The target was a carboxymuconolactone decarboxylase family protein from Streptosporangiales.

Target sequence: MAEFTVHDETTAPEAARPHLEAAKKRMGFVTTLNAVMAESPELLAGYNALAELFGKSSLPVRAKHVVWITASVENGCEYCVAAHSTMALRSKVSPEVVEALRAASR

Starting minibinder sequence: MRINRFVEKQGKDVTVFGSAWKDDDGKNMAAATFYNKKTKKYSDKVVEVDKDPEEMTDEYVKELIKKIVKELDPKVDIKSLN

The two are predicted to dock like this:
Amino acid sequence: MAEFTVHDETTAPEAARPHLEAAKKRMGFVTTLNAVMAESPELLAGYNALAELFGKSSLPVRAKHVVWITASVENGCEYCVAAHSTMALRSKVSPEVVEALRAASR
Amino acid sequence: MRINRFVEKQGKDVTVFGSAWKDDDGKNMAAATFYNKKTKKYSDKVVEVDKDPEEMTDEYVKELIKKIVKELDPKVDIKSLN
Repeated sequence: MAEFTVHDETTAPEAARPHLEAAKKRMGFVTTLNAVMAESPELLAGYNALAELFGKSSLPVRAKHVVWITASVENGCEYCVAAHSTMALRSKVSPEVVEALRAASR
Repeated sequence: MRINRFVEKQGKDVTVFGSAWKDDDGKNMAAATFYNKKTKKYSDKVVEVDKDPEEMTDEYVKELIKKIVKELDPKVDIKSLN
């Protein structure tokens, strides 16, 4: 059974702490995902950098949400599906569309 | 001022992710996505709320999201969120 440390700014490797602080500013708290990833400062930094670049891409907003939800379902990440479903709702993607994306991706 | 409030739970039987925010039209909104690990089903709800998310305490947001989840699945008892 694998256990992952859920870090905060006092337990994380020093190099990860700026990335946790940035996530907290952006989200209002440190998500469990970022807190676990902080064990590897480079993994956390890379994850956040890729997310930022994708978010800045020229794809229409609805298309970004399609990608976020369908990728989460294909990866089998229940937390990711829930998070991206809520983010889509915040961007005015209807609950019906969100459910269809989850079902279509299997 | 950033007006994004988020809460989550990754429990044995459930996954919850919720948010309260002020939308582009100035409306105060909340939403939650709930995954029941036993039935393997997702559900979501988005609602307009009466309180400005900037004025919500952490406990207010947690209680608001727990209420939405209760409406989605009355059999589930969410004791705490993060």

None of these binders was made or tested, so every structure and binding outcome is a prediction.

The first step combined E8K, A32E and Y42F. On binder strand 1, Glu8 had hydrogen-bonded to target Thr32 and Tyr79 and rested against Phe29. Ala32, on strand 3, had grazed target Thr86, while Tyr42, on strand 4, had lain against target Val81 and Arg102. This variant was predicted to be a weaker binder than the starting design, which remained the running best. Lys8 kept only a contact with target Tyr79, Glu32 brushed target Leu89, and Phe42 added target Glu78 and Ala82. The charge reversal or the added carboxylate may have been responsible, but neither was tried alone.

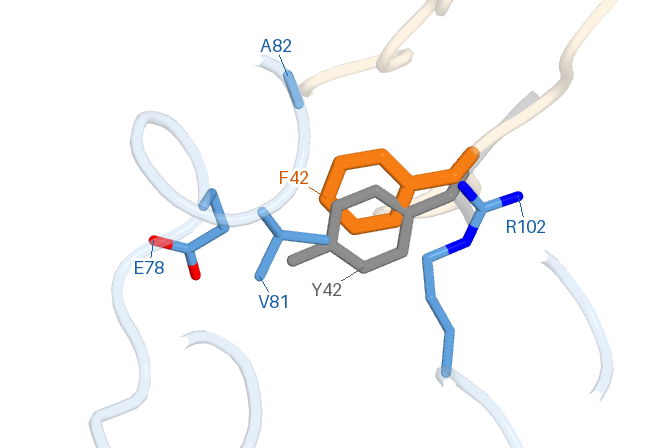
Y42F beside target Glu78, Val81, Ala82 and Arg102, with the old side chain gray, the new one orange and target residues blue. Here and below, any dashes link polar atoms that lie close in one sampled model; the discussion ignores those that don't recur across predictions.

Next came N4Q, F17Q and Y42K. Binder Asn4, on strand 1, had hydrogen-bonded to target Arg90. Phe17, on strand 2, had nestled among the target's helical Tyr79, Ala82, Ala83, Thr86 and Met87, and binder Tyr42 had met target Val81 and Arg102. The takeaway for this trio was that predicted binding deteriorated sharply, and it was dropped. The variant could not be placed reliably on the target, so its contacts were unknown. Plausibly, polar glutamine suited the largely hydrophobic patch poorly, and lysine brought a like charge toward target Arg102.

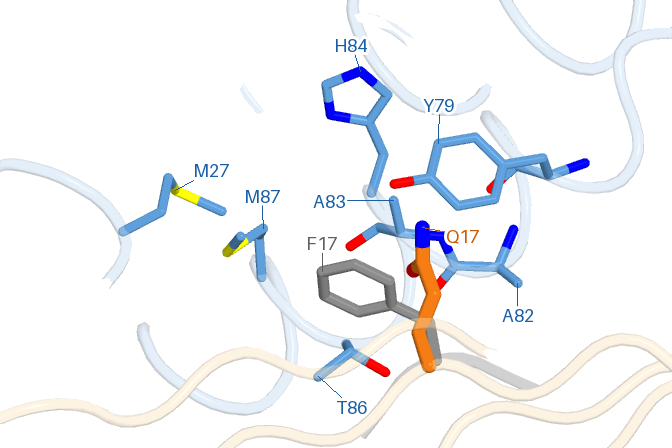
F17Q, with the variant laid onto the earlier design's pose, near target Tyr79, Ala82, Ala83, Thr86 and Met87.

The third step joined V7A, Y42F and N82H. Binder Val7, on strand 1, and Asn82, in a loop, had only skimmed target Phe29, while binder Tyr42 had leaned on target Val81 and Arg102. By prediction, the variant probably bound about as strongly as the running best, and it was not kept. Ala7 had no lasting contact, His82 settled against target Phe29, and Phe42 again added target Glu78 and Ala82. The tyrosine hydroxyl therefore seemed dispensable, although the extra contacts brought no evident benefit.

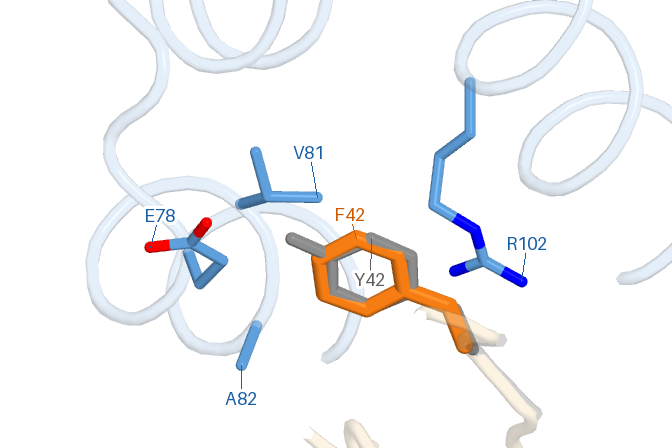
Y42F among target Glu78, Val81, Ala82 and Arg102.

R2N then replaced a strand 1 arginine that had made no steady contact with the target. The R2N variant was no different from the running best in predicted binding, so arginine stayed. Asparagine found no partner either, which probably explained why removing a positive charge mattered so little.

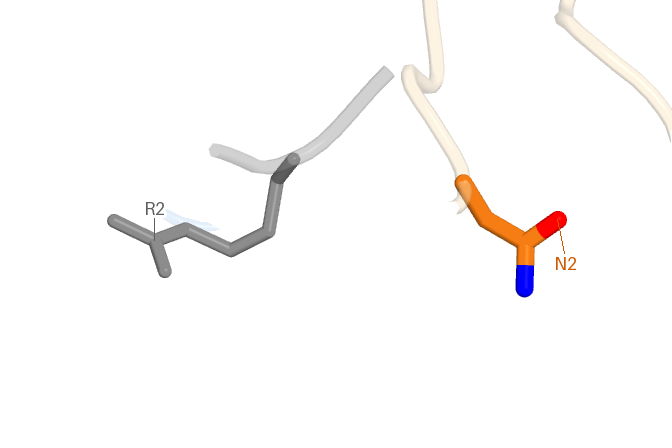
R2N, with the old binder laid onto the new pose and no target residue close enough to draw.

E8Y put an aromatic ring where binder Glu8 had touched target Phe29 and hydrogen-bonded to Thr32 and Tyr79. The takeaway for E8Y was that modelled binding held steady, and the running best stood. Tyr8 lay against target Tyr79 without those hydrogen bonds. Elsewhere, binder Lys37 formed a salt bridge with target Glu78, and binder Val46 reached target Leu89. These gains may have offset the losses; either way, the glutamate's hydrogen bonds appeared replaceable.

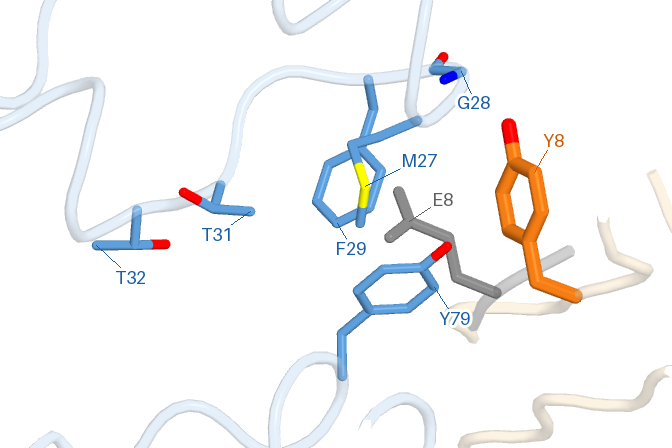
E8Y near target Phe29, Thr31, Thr32 and Tyr79.

N4D placed a negative charge where binder Asn4 had rested on and hydrogen-bonded to target Arg90. The N4D variant was expected to bind about as strongly as the running best and was set aside. Asp4 formed a salt bridge with the same arginine. Charged groups give up favorable interactions with water when they pair, which may be why the bridge offered no advantage over a neutral hydrogen bond.

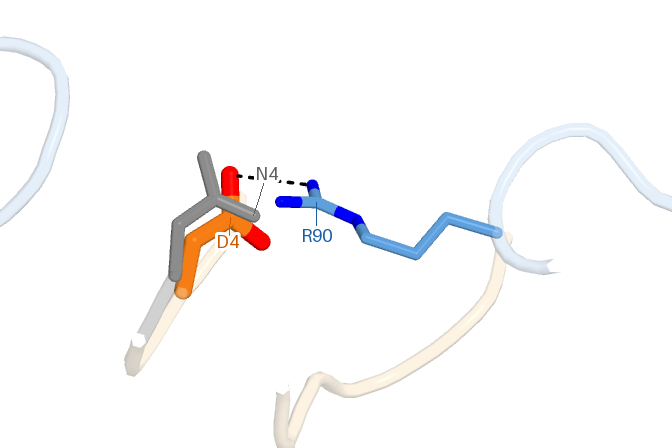
N4D next to target Arg90.

The seventh step brought E8Q, A31E and V46I. Binder Glu8 had hydrogen-bonded to target Thr32 and Tyr79; Ala31, on strand 3, had touched target Leu89; and Val46, on strand 4, had just reached target Pro95. This variant was computed to be a weaker binder than the running best and was discarded. Gln8 retained only a hydrogen bond to target Thr32, Glu31 met target Leu89 and hydrogen-bonded to Thr86, and Ile46 touched target Leu89. Binder Thr33 lost its backbone hydrogen bond to target Thr86. Crowding a carboxylate against this helix may have disturbed the fit, though its effect was not isolated.

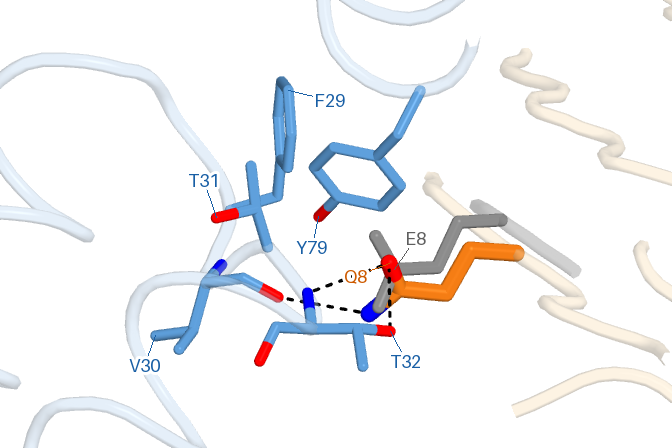
E8Q beside target Phe29, Thr31, Thr32 and Tyr79.

F6H altered a strand 1 ring that had lain against target Met27, Phe29 and Arg90. For F6H, the takeaway was that predicted binding held steady, leaving the running best unchanged. The smaller, more polar His6 kept only target Phe29, while binder Asn4 traded its hydrogen bond with target Arg90 for one to the backbone of Met27. The phenylalanine apparently contributed less than its contacts suggested.

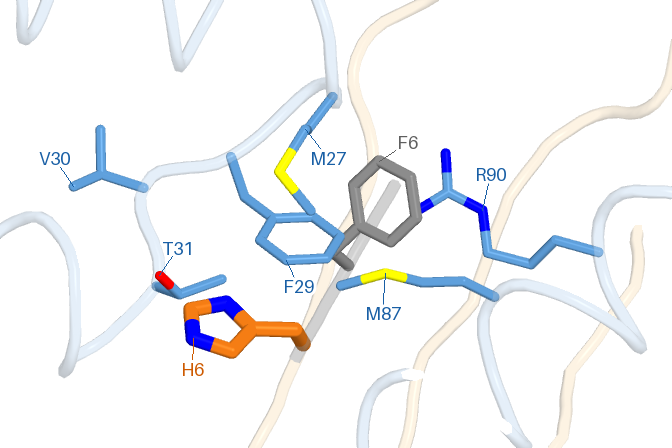
F6H among target Met27, Phe29, Met87 and Arg90.

F6G, V7Y and T15I followed together. Binder Phe6 had touched target Met27, Phe29 and Arg90, and binder Val7 had grazed target Phe29. Thr15, on strand 2, had made only glancing contact with target Glu78, Tyr79 and Ala82. By prediction, this variant probably bound more strongly, and it became the running best with all three replacements. Gly6 and Tyr7 merely brushed the target loop around Phe29, whereas Ile15 packed against target Glu78 and Tyr79. Binder Glu8 also gained target Thr31, and binder Val46 gained target Leu89. Better filling by the hydrophobic isoleucine was a plausible cause, as was removal of the bulky ring, but no replacement could be credited alone.

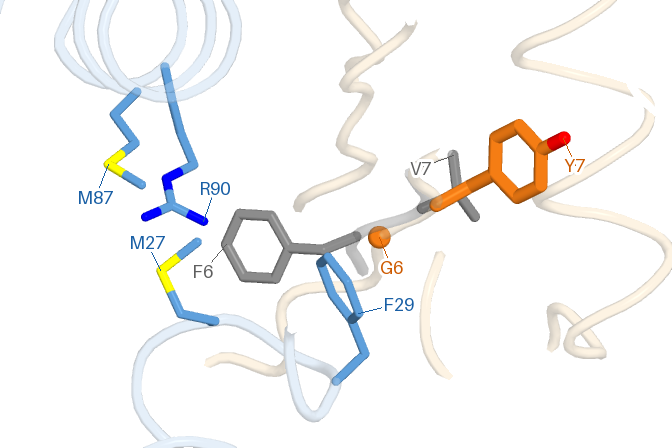
F6G and V7Y near target Met27, Phe29, Met87 and Arg90.

R2N was tried again on this background, where binder Arg2 still lacked a steady target partner. The variant was no different from the running best in computed binding and was not adopted. Asn2 likewise made no lasting contact, suggesting that this position lay outside the working interface.

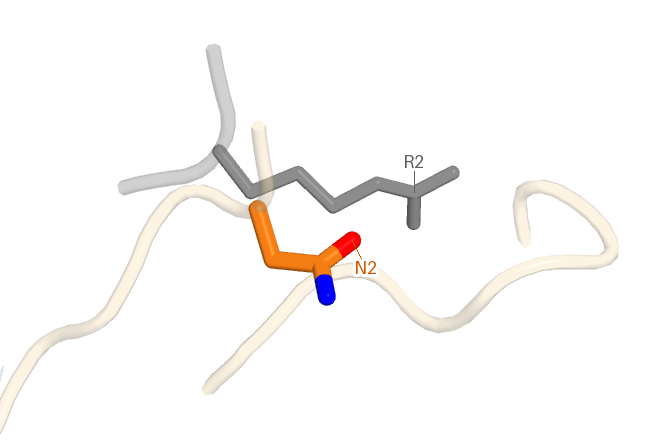
R2N, with no target residue near enough to be drawn.

The eleventh step combined D25E, Y42E and D44V. Asp25, in a binder loop, had formed a salt bridge with target Lys92. On strand 4, Tyr42 had covered target Val81 and Arg102, while Asp44 had touched target Leu89 and paired with Arg102. The takeaway here was that predicted binding deteriorated, and the set was dropped. Glu25 preserved its bridge. Glu42 paired with target Arg102 but lost Val81, and Val44 gave up its bridge while contacting target Leu89, Pro95 and Glu99. Binder Thr33 also lost backbone-mediated hydrogen bonding with target Thr86. Relocating the acid perhaps failed to make up for the missing ring.

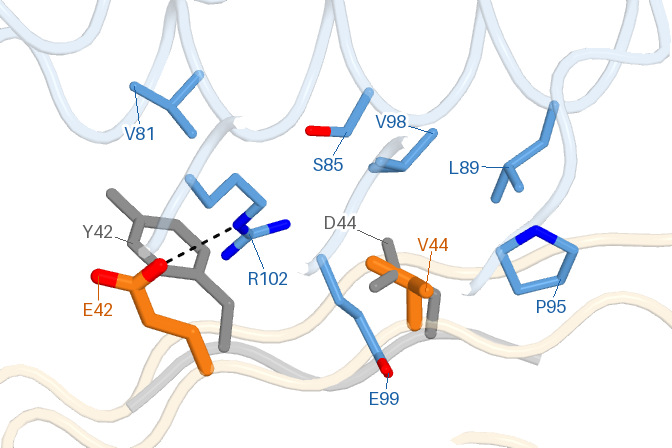
D44V and Y42E facing target Val81, Leu89, Pro95, Glu99 and Arg102.

V46L lengthened a strand 4 side chain that had rested on target Leu89. The V46L variant was expected to bind about as strongly as the running best, and valine was retained. Leu46 made no stable target contact, so the valine's contact was probably peripheral and worth little.

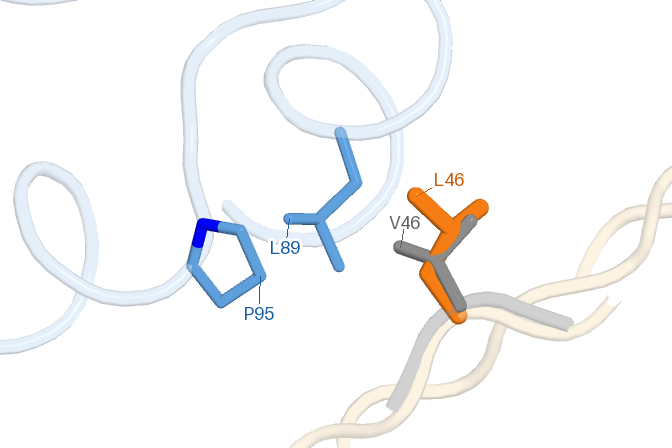
V46L near target Leu89 and Pro95.

N4D, D23W and T33N came next. Binder Asn4 had touched target Arg90 and hydrogen-bonded to the backbone of Arg26, and Asp23, on strand 2, had skimmed target Lys92. Thr33, on strand 3, had fitted against target Ala82 and Ser85, hydrogen-bonding with Ala82 and Thr86. The variant was modelled as a weaker binder than the running best and was not kept. Asp4 paired with target Arg90, while Trp23 bonded to that residue's backbone and lay on target Lys92, which lost its bridge to binder Asp25. Asn33 hydrogen-bonded to target Thr86 and Arg102 but lacked the threonine's bonds involving backbone atoms. Since N4D alone had been neutral earlier, the other replacements were the likelier causes.

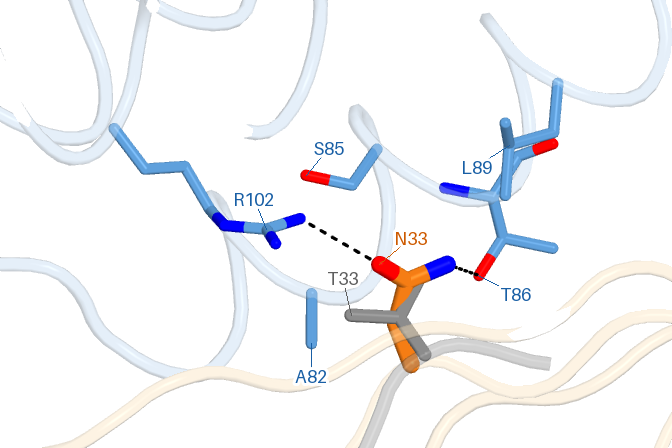
T33N among target Ala82, Ser85, Thr86, Leu89 and Arg102.

The fourteenth step made F17Y, Y42F and K45D. Binder Phe17 had spanned target Met27, Phe29, Thr31 and the helix face from Tyr79 to Met87. On strand 4, Tyr42 had touched target Val81 and Arg102, while Lys45 had no regular partner. The takeaway for these replacements was that computed binding held steady, and none was carried forward. Tyr17 kept the helix contacts and target Phe29, Phe42 added target Glu78 and Ala82, and Asp45 grazed target Leu89. Retaining both rings probably preserved the packing that mattered.

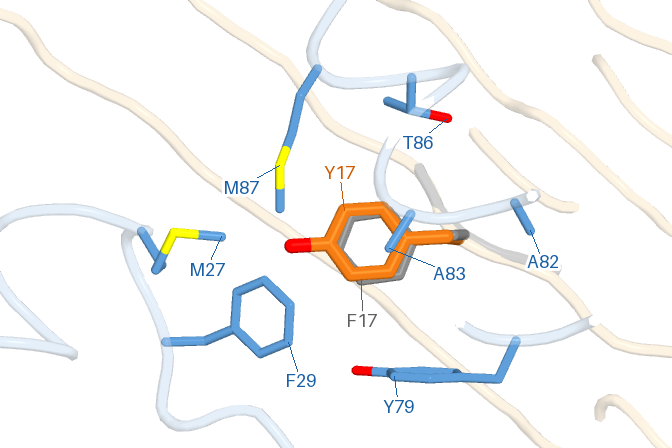
F17Y beside target Phe29, Tyr79, Ala82, Ala83, Thr86 and Met87.

E8W, F17V and S19Q were then combined. Binder Glu8 had hydrogen-bonded to target Thr32 and Tyr79, and binder Phe17 had bridged the target's loop and helix. Ser19, on strand 2, had scarcely reached target Thr86 and Arg90. By prediction, the variant probably bound less strongly, so the running best stood. Trp8 lay on target Phe29 and Tyr79 without hydrogen bonds, and Val17 lost target Met27, Thr31 and Met87. Gln19 contacted target Thr86 and Arg90 and bonded to the backbone of Met27. Its gains seemingly could not cover the losses at the other positions.

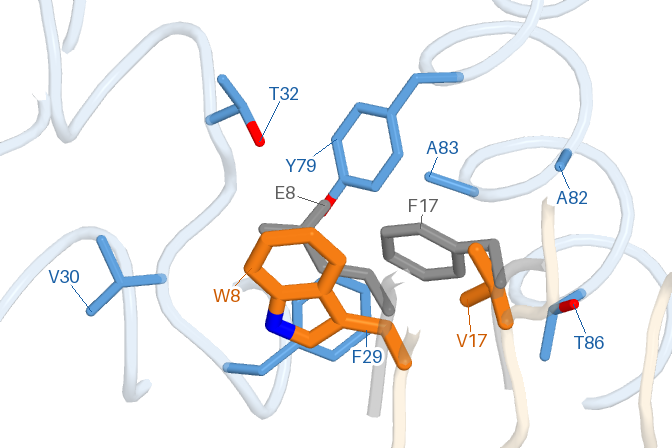
F17V and E8W near target Phe29, Thr32, Tyr79, Ala82, Ala83 and Thr86.

S19V changed only binder Ser19, the small polar residue lightly touching target Thr86 and Arg90. The S19V variant was predicted to be a stronger binder than the running best and took its place. Val19 packed against target Phe29 and Thr86, and binder Asn4 gained hydrogen bonds to target Arg90 and the backbone of Met27. Valine is hydrophobic, and its branched shape suits strands, so it likely filled space between the target's loop and helix that serine had left open.

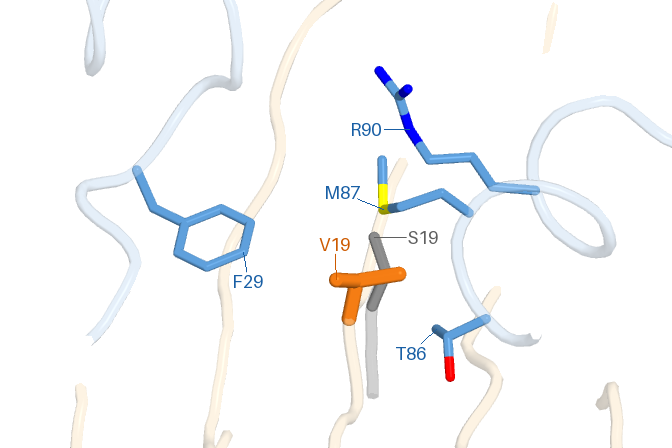
S19V among target Phe29, Thr86, Met87 and Arg90.

F17V, now alone, shortened the strand 2 residue that had contacted target Phe29, Thr31, Tyr79, Ala82, Ala83 and Thr86. The takeaway for F17V was that predicted binding deteriorated, and phenylalanine stayed. Val17 held the helix contacts and its backbone hydrogen bond to target Thr86 but no longer reached Phe29 or Thr31. Hydrophobic character alone seemed insufficient without the reach of a ring.

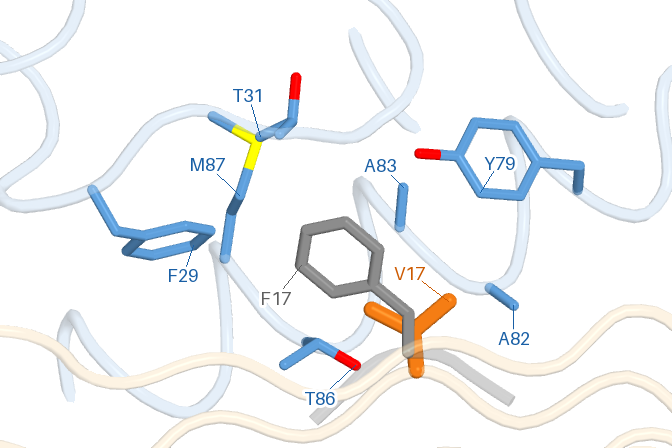
F17V near target Phe29, Thr31, Tyr79, Ala82, Ala83 and Thr86.

The overall best design carried F6G, V7Y, T15I and S19V. It was predicted to bind more strongly than the starting design, through a confidently modelled interface.

Final sequence: MRINRGYEKQGKDVIVFGVAWKDDDGKNMAAATFYNKKTKKYSDKVVEVDKDPEEMTDEYVKELIKKIVKELDPKVDIKSLN

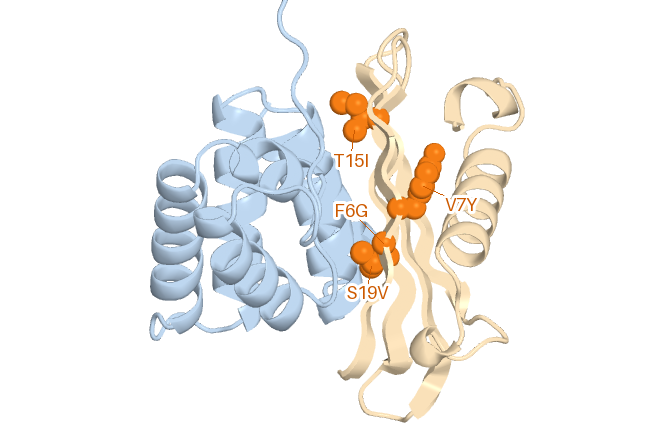
The whole final complex, with the target pale blue, the binder pale orange and side chains that differ from the start as orange spheres.

Overall, the predictions favored a binder whose strand 2 laid hydrophobic side chains across the target helix from Glu78 to Thr86 and the loop around Phe29. The clearest preferences were an aromatic ring at binder position 17 and a compact valine at 19. Isoleucine at 15 was favored as part of a set with Gly6 and Tyr7.

Around that core, binder Thr33 hydrogen-bonded to target Ala82 and Thr86, and a tyrosine or phenylalanine at binder position 42 covered target Val81 and Arg102, although support for both positions came only from combined replacements. Polar partners lined the edges: binder Asn4 or aspartate for target Arg90, binder Asp25 for target Lys92, and binder Asp44 for target Arg102. Binder position 8 accepted glutamate or tyrosine beside target Tyr79.

The predictions disfavored shrinking binder Phe17 to valine. Less certainly, they disfavored glutamine at 17, a charge at 42, glutamate at 31 and asparagine at 33. New salt bridges or peripheral contacts did not by themselves signal stronger predicted binding; both improvements came with added hydrophobic packing from strand 2.